Q: The target is bacterioferritin-associated ferredoxin from Pseudomonadota, and the binder is an antibody Fv. What surface does the binder cover?

Target: MYVCICNSVTDRDIAKAVHNGARTLAHLESTLGVGTRCGRCRNKASDCLRRLQQQQAAPAAAPSGLAFALSA

Starting binder: VH: QVQLVQSGAEVKKPGSSVKVSCKASGGSSRYSLDSWVRQAPGQGLEWMGGIITANGKTNYAQKFQGRVTITADESTSTAYMELSSLRSEDTAVYYCARNSDDDDDEAYYDSSALYIWGQGTTVTVSS VL: QSALTQPASVSASPGQSITISCTGTSSDIGYYYDVSWYQQHPGKAPKLLIFDDDERPSGVSHRFSGSKSGNTASLTISGLQAEDEADYYCASDDEDDEKVFGTGTKVTVL

Predicted complex (target, then binder):
């Protein structure tokens, strides 16, 4: 799914960045170019980042099997 | 609001190709994702692929990979879908659709839904 | 990716409420991908009814509502009217960046 159409950034691109330590929208802007062309994809990227951080913080509500491996 | 106007109906023979156009009018949307969806008679909707109009980046459904080519001409606000090696099973209505209902250059670029639909183009493949 | 599963048909009388299910997998609906719903009258292009699981575009009646839980999304049509007789499709993205439609549901108003 494209989160930023202007720079062809997908939710998987953001997920890779989060896996590699990205925590803020500013980090996504500097590494992926999110929001450099249109400010509105910044809101979508921020929502995506928030959802990904919530998934990592609540693995018991996430897909089974994988949640315990991430918690460990 | 942007309107999507498609080219007219086509009758094709098996083994040939068809190219359907989709012109955006009533505004400007430079950073849109344009999708192509088909519907065979009495059947459901089937996504074929899409294109980002500003940079030409495409994504194709695996089923159509190698037979479908989607292009865009930003200067005319027109997208195209070409389907090759036509078979009778390709008889369908072909729709273009866009991810934004806003005709403003600063429209929200959201790929999660198809807000604007063309009227459809009937392609009939018969011998 | 296989189509999302919907019931083939649903029917009810005017004024009643109906719910259409849309069942996918952990790779589409069950992941964080948002669900959209489309209405299609015979011979017409589809029309967006619901986006982002439960949001209505401007001009869509409040009688239409969406929800999602786990791998299943639902569309509810309350106060059923004759003009609601149509085909309904759900859609989601999947892990392969493809858009996947549901099998479609024919709604009949008795």
């Amino acid at each position: 799914m494209y989160v930023c159409i202007c720079n062809s950034v997908t939710d998987r691109d953001i997920a890779k960045a989060v896996h590699n330590g990205a925590r803020t929208l500013a980090h996504l802007e500097s590494t992926l170019g999110v929001g450099t062309r249109c400010g509105r994809c910044r809101n979508k990227a921020s929502d995506c980042l928030r959802r990904l951080q919530q998934q990592q913080a609540a693995p018991a509500a996430a897909p089974s099997g994988l949640a315990f491996a991430l918690s460990a | 609001q942007v309107q999507l106007v498609q080219s007219g109906a086509e009758v094709k023979k098996p083994g040939s190709s068809v190219k359907v156009s989709c012109k955006a009018s009533g505004g400007s949307s430079r950073y849109s994702l344009d999708s192509w969806v088909r519907q065979a008679p009495g059947q459901g909707l089937e996504w074929m692929g899409g294109i980002i109009t500003a940079n030409g980046k495409t994504n194709y459904a695996q089923k159509f990979q190698g037979r479908v080519t989607i292009t865009a001409d930003e200067s005319t606000s027109t997208a195209y879908m070409e389907l090759s090696s036509l078979r009778s099973e390709d008889t369908a209505v072909y729709y273009c659709a866009r991810n934004s209902d806003d005709d403003d250059d600063e429209a929200y670029y959201d790929s999660s839904a198809l807000y604007i639909w063309g009227q459809g183009t009937t392609v009939t493949v018969s011998s | 990716q296989s189509a999302l599963t919907q019931p083939a048909s649903v029917s009810a009388s005017p004024g009643q409420s109906i719910t259409i299910s849309c069942t996918g997998t952990s790779s589409d609906i069950g992941y964080y991908y948002d669900v959209s719903w489309y209405q299609q009258h015979p011979g017409k292009a589809p029309k967006l009814l619901i986006f982002d699981d439960d949001e209505r575009p401007s001009g869509v009646s409040h009688r239409f509502s969406g929800s999602k839980s786990g791998n299943t999304a639902s569309l509810t049509i309350s106060g059923l009217q004759a003009e609601d007789e149509a085909d309904y499709y759900c859609a989601s993205d999947d892990e392969d960046d493809e858009k996947v439609f549901g099998t479609g549901t024919k709604v009949t108003v008795l």

A: The site spans the target's N-terminal loop and nearby helices, mixing hydrophobic and charged side chains. No binder here has been made or tested; structures and binding effects alike are predictions. Numbering is sequential along each chain. Binder residues are marked heavy or light, and unmarked ones are the target's.

Q: After heavy Tyr31→His in CDR-H1 and heavy Ile52→His in CDR-H2, how well does the binder bind?

A: Probably less well than before. Both changes put a polar ring in place of a more hydrophobic side chain. Neither the start nor the mutant settles reliably on the target, so contacts cannot explain the drop. The start remains the baseline.

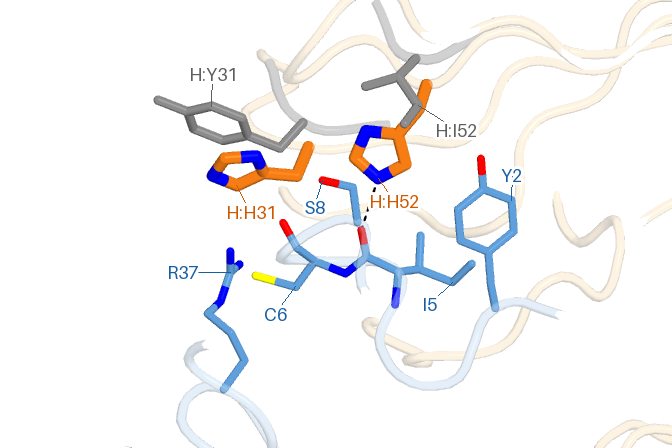
Heavy Tyr31→His and Ile52→His near the target's Tyr2, Ile5, Cys6 and Arg37, with old side chains gray, new ones orange and target residues blue. Dashes in these pictures mark polar contacts in a single prediction; only those that persist from model to model count as bonds in the text.

Q: Would a mutant with heavy Asn55→Ser, Lys57→Arg and Ser112→Asp, plus light Tyr32→Ile, bind better or worse?

A: Better, by prediction, and it becomes the baseline. A credible pose now appears. In CDR-H2, heavy Ser55 hydrogen-bonds to Ser8, while heavy Arg57 lies against Tyr2 and Ser8, bonds to the Ser8 backbone and forms a salt bridge with Asp13. Heavy Asp112 in CDR-H3 hydrogen-bonds to the Tyr2 backbone. Light Ile32 in CDR-L1 nestles against Asp11, Arg51 and Leu52, with a backbone hydrogen bond to Arg51. Polar groups find partners and a branched hydrophobe finds a helix face, but no single change can be credited.

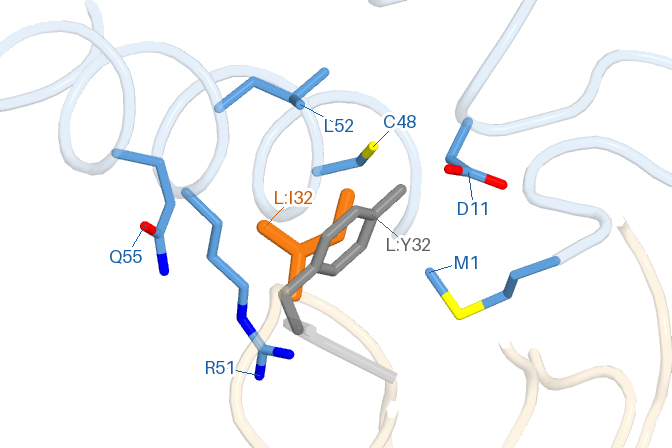
Light Tyr32→Ile with the target's Asp11, Cys48, Arg51 and Leu52.

Q: True or false: heavy Arg57→Lys with heavy Leu114→Met would boost affinity.

A: False; predicted affinity stays about level, and the baseline stands. Lysine keeps the positive charge and the bond to the Ser8 backbone, but gives up arginine's packing and its Asp13 bridge. Heavy 114 makes no lasting contact either way. Elsewhere, heavy Ile52 gains contact with Ser8, and heavy Asp102 loses its hydrogen bond and salt bridge to Arg40. Neither bridge seems indispensable.

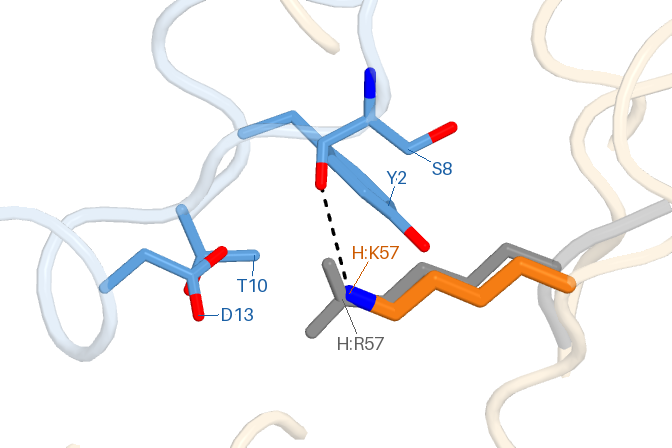
Heavy Arg57→Lys with the target's Tyr2, Ser8, Thr10 and Asp13.

Q: How does the binder fare after heavy Asp112→Gly, light Tyr31→Lys and light Tyr33→Arg?

A: Probably less well, and its placement becomes uncertain. In the baseline, heavy Asp112 bonds to the Tyr2 backbone, light Tyr31 rests against Gln55, and light Tyr33 touches Met1 and hydrogen-bonds to Asp11. Glycine has no side chain to offer, and flexible cations may be poor substitutes for flat rings.

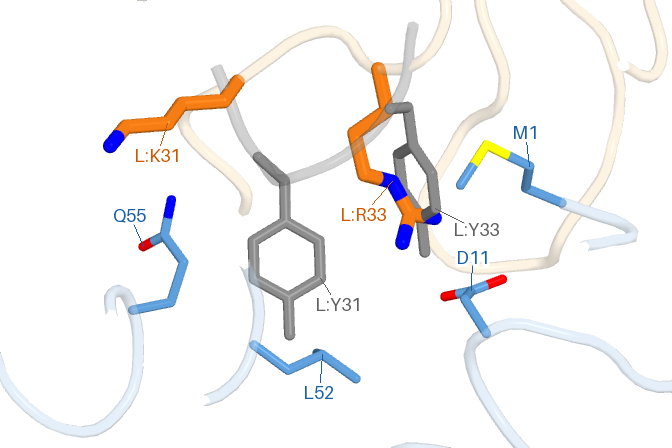
Light Tyr31→Lys and Tyr33→Arg with the target's Met1, Asp11, Leu52 and Gln55.

Q: Would heavy Arg57→Phe with heavy Asn99→Met bind better or worse than the baseline?

A: Far worse, in the prediction, with no dependable pose. Phenylalanine can supply neither arginine's hydrogen bond to Ser8 nor a charge facing Asp13. Heavy Asn99 in CDR-H3 only grazes Ile5, though the longer methionine may contribute to the loss.

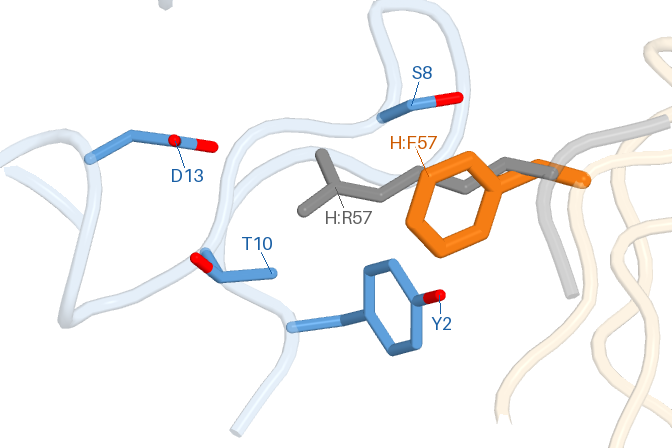
Heavy Arg57→Phe with the target's Tyr2, Ser8 and Asp13.

Q: True or false: heavy Asp112→Gln with light Asp93→Val would raise affinity.

A: False; computed affinity falls sharply and the pose is unresolved. Glutamine is longer and neutral, so it may not reproduce aspartate's bond to the Tyr2 backbone. Light Asp93 in CDR-L3 sits against Met1. Both acids thus lie at the target's N-terminus, where negative charge is plausibly welcome.

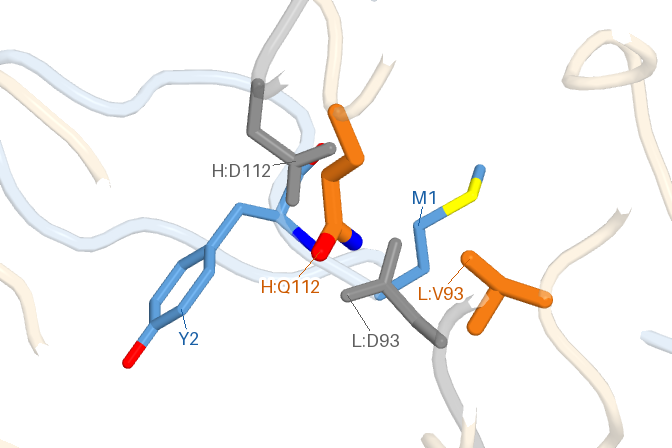
Heavy Asp112→Gln and light Asp93→Val with the target's Met1 and Tyr2.

Q: After heavy Ser55→Met and heavy Arg57→Phe, how well does it bind?

A: Probably much less well, and the model cannot place it securely. Both original side chains hydrogen-bond to Ser8, and both replacements are hydrophobic. This edge of the site seems to want polar partners, although phenylalanine again comes with another change.

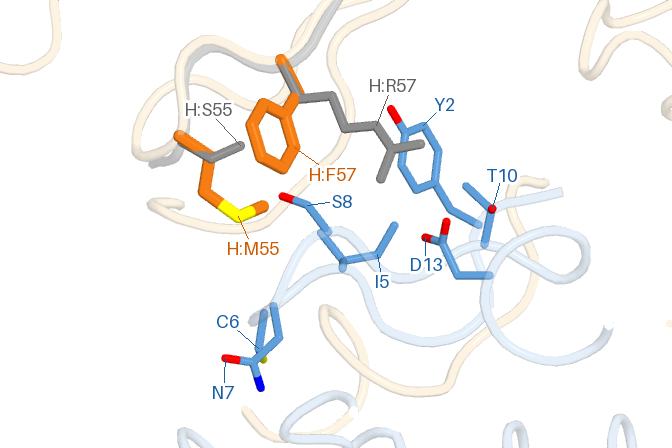
Heavy Ser55→Met and Arg57→Phe with the target's Tyr2, Ser8 and Asp13.

Q: Is it better or worse with heavy Ser32→Met and Ile52→Leu, plus light Tyr31→Gln and Asp52→Tyr?

A: Predicted worse, without a trustworthy pose. In the baseline, heavy Ser32 brushes Ile5, heavy Ile52 fits against Tyr2 and Ile5, light Tyr31 meets Gln55, and light Asp52 in CDR-L2 pairs with Lys44. The mutant removes that charge pairing and reshapes the packing, and any of this could be responsible.

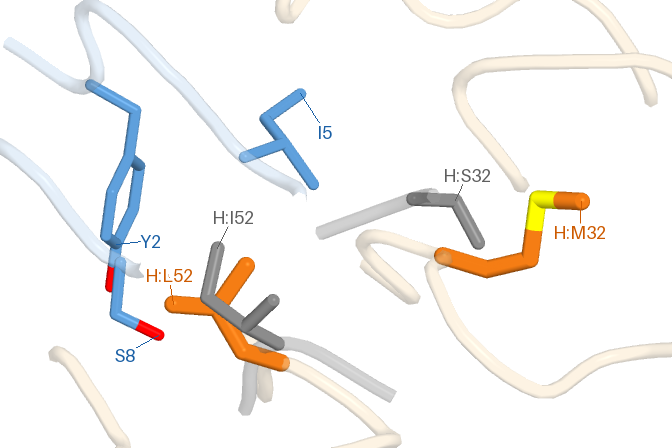
Heavy Ile52→Leu and Ser32→Met with the target's Tyr2, Ile5 and Ser8.

Q: True or false: heavy Arg57→Ala with light Tyr33→Gly would strengthen binding.

A: False; modelled binding weakens and the pose loses definition. Alanine is too short for arginine's contacts with Tyr2, Ser8 and Asp13, while glycine removes the ring that meets Met1 and Asp11. Both chains probably lose some grip.

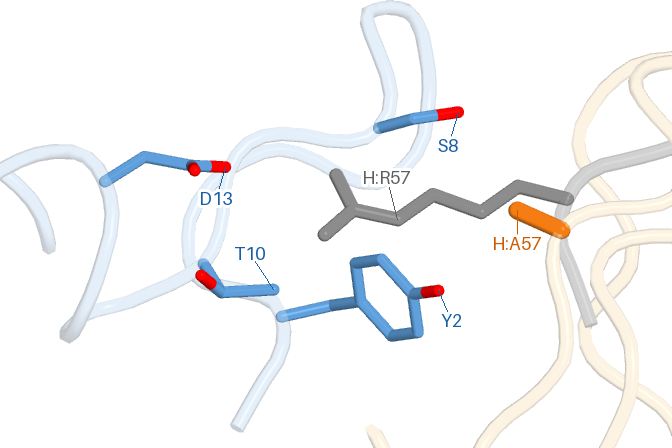
Heavy Arg57→Ala with the target's Tyr2, Ser8 and Asp13.

Q: How well does it bind after heavy Leu33→Trp, Ile52→Lys and Ser55→Asn, plus light Tyr31→Lys?

A: Probably far less well, with no clear docking position. Heavy Leu33 and Ile52 form a hydrophobic patch against Tyr2 and Ile5, where tryptophan may crowd and lysine may bury a charge. The mutant also replaces the serine bonded to Ser8 and the ring beside Gln55, so the cause is not isolated.

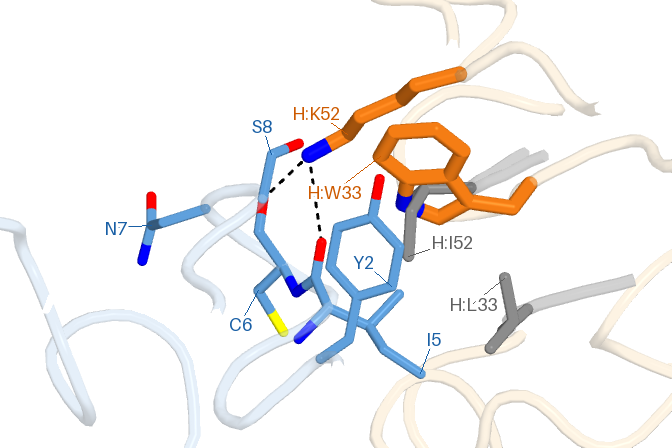
Heavy Leu33→Trp and Ile52→Lys with the target's Tyr2, Ile5 and Ser8.

Q: Would heavy Arg57→Lys, heavy Asp112→Ser and light Tyr33→Asn do better or worse?

A: Far worse, by prediction, and the pose is unreliable. Lysine at heavy 57 is tolerated in the earlier mutant, so suspicion falls on losing aspartate's bond to Tyr2, tyrosine's contacts with Met1 and Asp11, or both. This mutant also restores the starting residues at heavy 57 and 112.

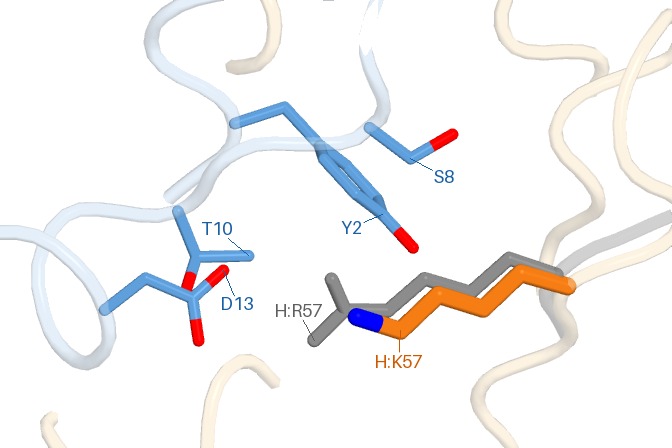
Heavy Arg57→Lys with the target's Tyr2, Ser8, Thr10 and Asp13.

Q: True or false: heavy Asn99→Asp with heavy Asp102→Glu would boost affinity.

A: False; expected affinity goes down and placement is doubtful. Heavy Asp102 in CDR-H3 holds Arg40 through packing, a backbone hydrogen bond and a salt bridge. Glutamate keeps the charge but lengthens the reach, while aspartate at heavy 99 puts a charge near hydrophobic Ile5. Either could be the problem.

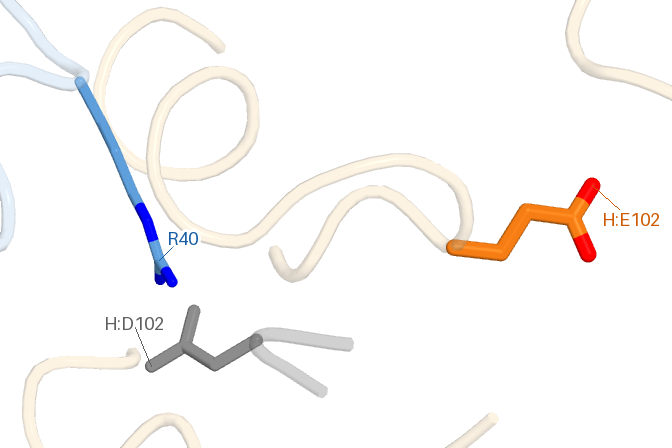
Heavy Asp102→Glu with the target's Arg40.

Q: After heavy Ser32→Tyr and light Asp28→Asn, how well does it bind?

A: Probably better, and this becomes the baseline. The contacts do not really explain why. Tyrosine only brushes Ile5, as serine does, and light 28 stays off the target. Heavy Ile52 gains contact with Ser8, while heavy Asp102 loses its hydrogen bond and bridge to Arg40. An indirect effect on the CDR loops is possible.

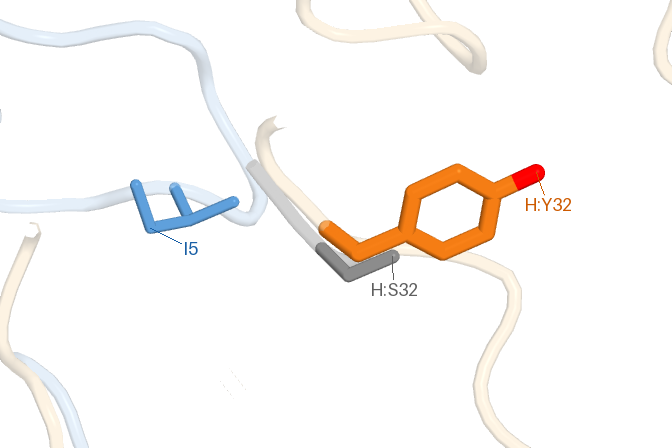
Heavy Ser32→Tyr with the target's Ile5.

Q: Would heavy Tyr31→Trp with light Asp93→Arg bind better or worse than that?

A: Far worse, as computed, with no settled pose. Heavy Tyr31 leans on Cys6 and Arg37, where a larger ring may not fit. Arginine at light 93 reverses the charge beside Met1. Like the valine mutant, this suggests an acid belongs there, without isolating the effect.

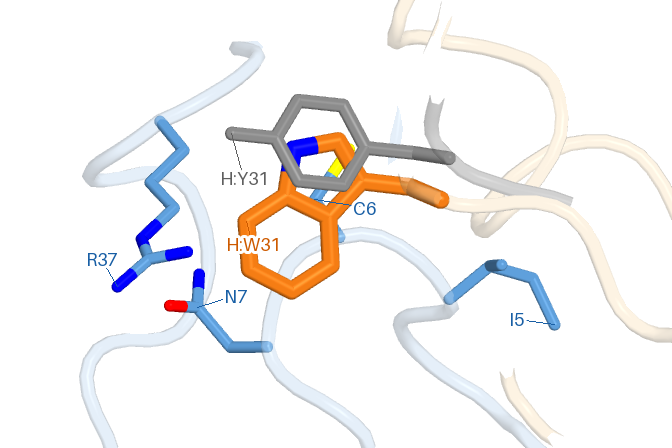
Heavy Tyr31→Trp with the target's Ile5, Cys6 and Arg37.

Q: True or false: heavy Thr53→Pro, Ser100→Pro and Ser111→Thr would raise affinity.

A: True, predicted affinity goes up, and the baseline takes all three changes. None of the old residues holds a steady contact, and neither proline does. Heavy Thr111 now skims Ile5 and Lys44, and heavy Asp102 regains its bridge to Arg40. Proline restricts the backbone, so stiffer CDR-H2 and CDR-H3 loops are one possible reason.

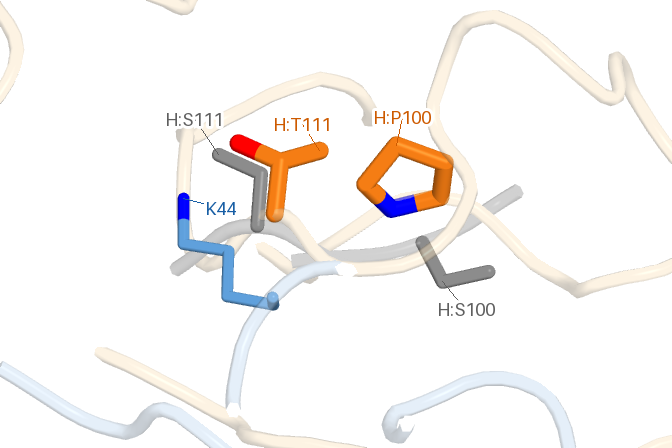
Heavy Ser111→Thr and Ser100→Pro with the target's Lys44.

Q: How well does it bind after heavy Asp34→Ile and light Glu95→Ile?

A: Probably better, and both changes join the baseline. Heavy 34 stays clear of the target, and light 95 in CDR-L3 only grazes Arg12 with either side chain. Heavy Asn59 loses a hydrogen bond to Tyr2 and light Asp97 loses a bridge to Arg12, so contacts do not account for the gain. Replacing acids that lack a firm target partner may help the binder's own packing.

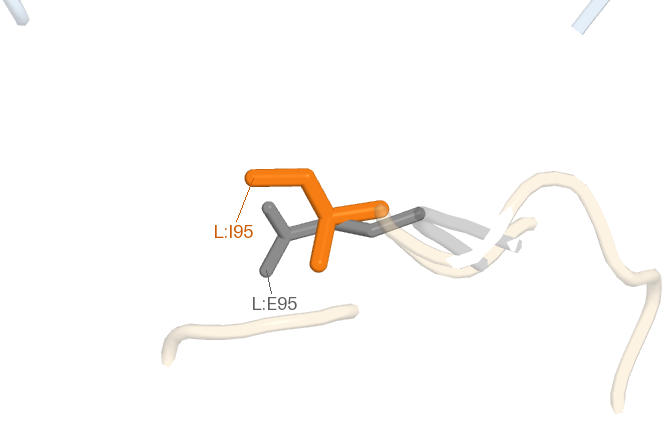
Light Glu95→Ile, with no target residue close enough to be drawn.

Q: Would heavy Tyr109→Arg with light Gly30→Leu bind better or worse?

A: Far worse, by prediction. Their faint contacts, with Lys44 and Gln55 respectively, disappear. So does the packing of heavy Asp102 against Arg40, light Tyr31 against Gln55 and light Ile32 against Asp11. New contacts, from light Tyr31 to Pro63, light Asp96 to Arg12 and light Asp97 to the Met1 backbone, evidently do not compensate. Arginine may be repelled by Lys44, and leucine may distort a loop that relies on glycine.

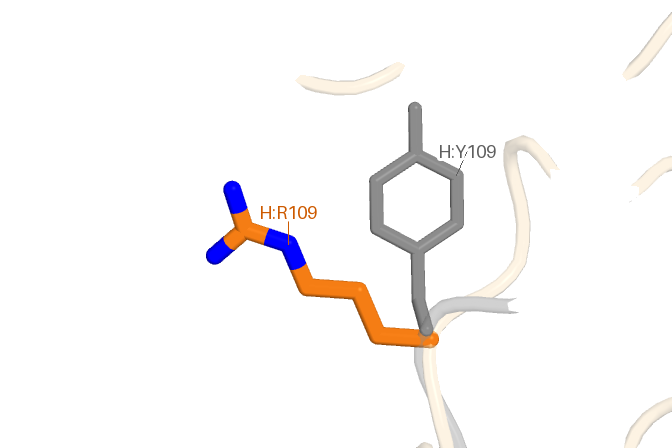
Heavy Tyr109→Arg, with no target residue close enough to be drawn.

Q: True or false: heavy Leu33→Phe with light Ile95→Ser would boost affinity.

A: False; predicted affinity goes down. Phenylalanine meets Ile5 instead of leucine's partner, Tyr2, and serine just brushes Arg12 and Gly65. Heavy Asp112 loses its bond to the Tyr2 backbone, and heavy Asp102 no longer rests against Arg40. As with tryptophan, a ring at heavy 33 may be too bulky, though neither is tried alone.

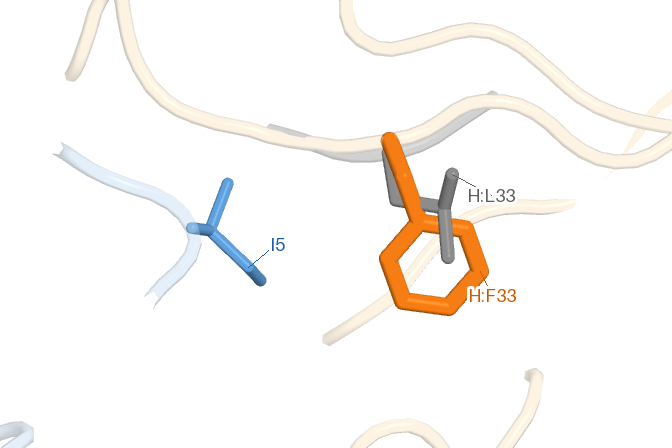
Heavy Leu33→Phe with the target's Ile5.

Q: Which design is best overall?

A: The baseline reached with heavy Asp34→Ile and light Glu95→Ile. It also carries heavy Tyr32, Pro53, Ser55, Arg57, Pro100, Thr111 and Asp112, and light Asn28 and Ile32. It is predicted to bind far better than the start, with moderate confidence in its interface.

Final binder: VH: QVQLVQSGAEVKKPGSSVKVSCKASGGSSRYYLISWVRQAPGQGLEWMGGIIPASGRTNYAQKFQGRVTITADESTSTAYMELSSLRSEDTAVYYCARNPDDDDDEAYYDTDALYIWGQGTTVTVSS VL: QSALTQPASVSASPGQSITISCTGTSSNIGYIYDVSWYQQHPGKAPKLLIFDDDERPSGVSHRFSGSKSGNTASLTISGLQAEDEADYYCASDDIDDEKVFGTGTKVTVL

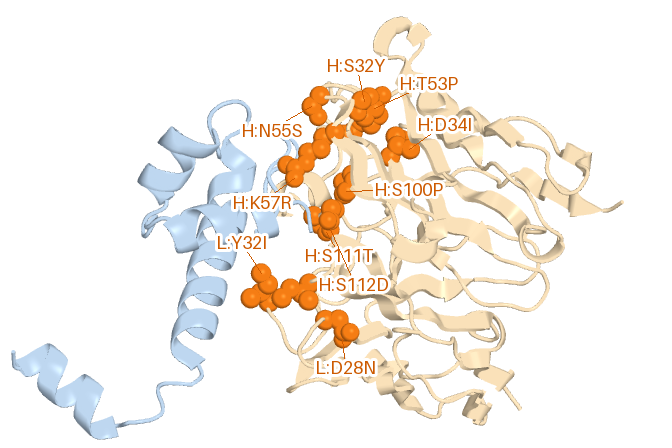
The final complex, with the target pale blue, the binder pale orange and side chains that differ from the start as orange spheres.

Q: What does this target want from a binder?

A: Along the N-terminal loop, the predictions favor aliphatic side chains at heavy 33 and 52 against the Tyr2 and Ile5 patch, and tyrosine at heavy 31 against Cys6 and Arg37. They favor a small hydrogen-bonding residue at heavy 55 and arginine or lysine at heavy 57, both facing Ser8. Aspartates at heavy 112 and light 93, with tyrosine at light 33, suit the region of Met1, Tyr2 and Asp11.

On the helices, they favor isoleucine at light 32 against Arg51 and Leu52, and tyrosine at light 31 beside Gln55. Aspartates meet the basic residues, with heavy 102 and 110 at Arg40, light 34 at Arg51 and light 97 at Arg12. Changes with little or no target contact, including loop prolines, can also accompany gains.

Since the changes come in groups, the warnings are inferences. The predictions argue against hydrophobes at heavy 55 and 57, rings at heavy 33, replacing the contacting tyrosines, and removing acids or adding positive charge near the target's N-terminus and basic helix face.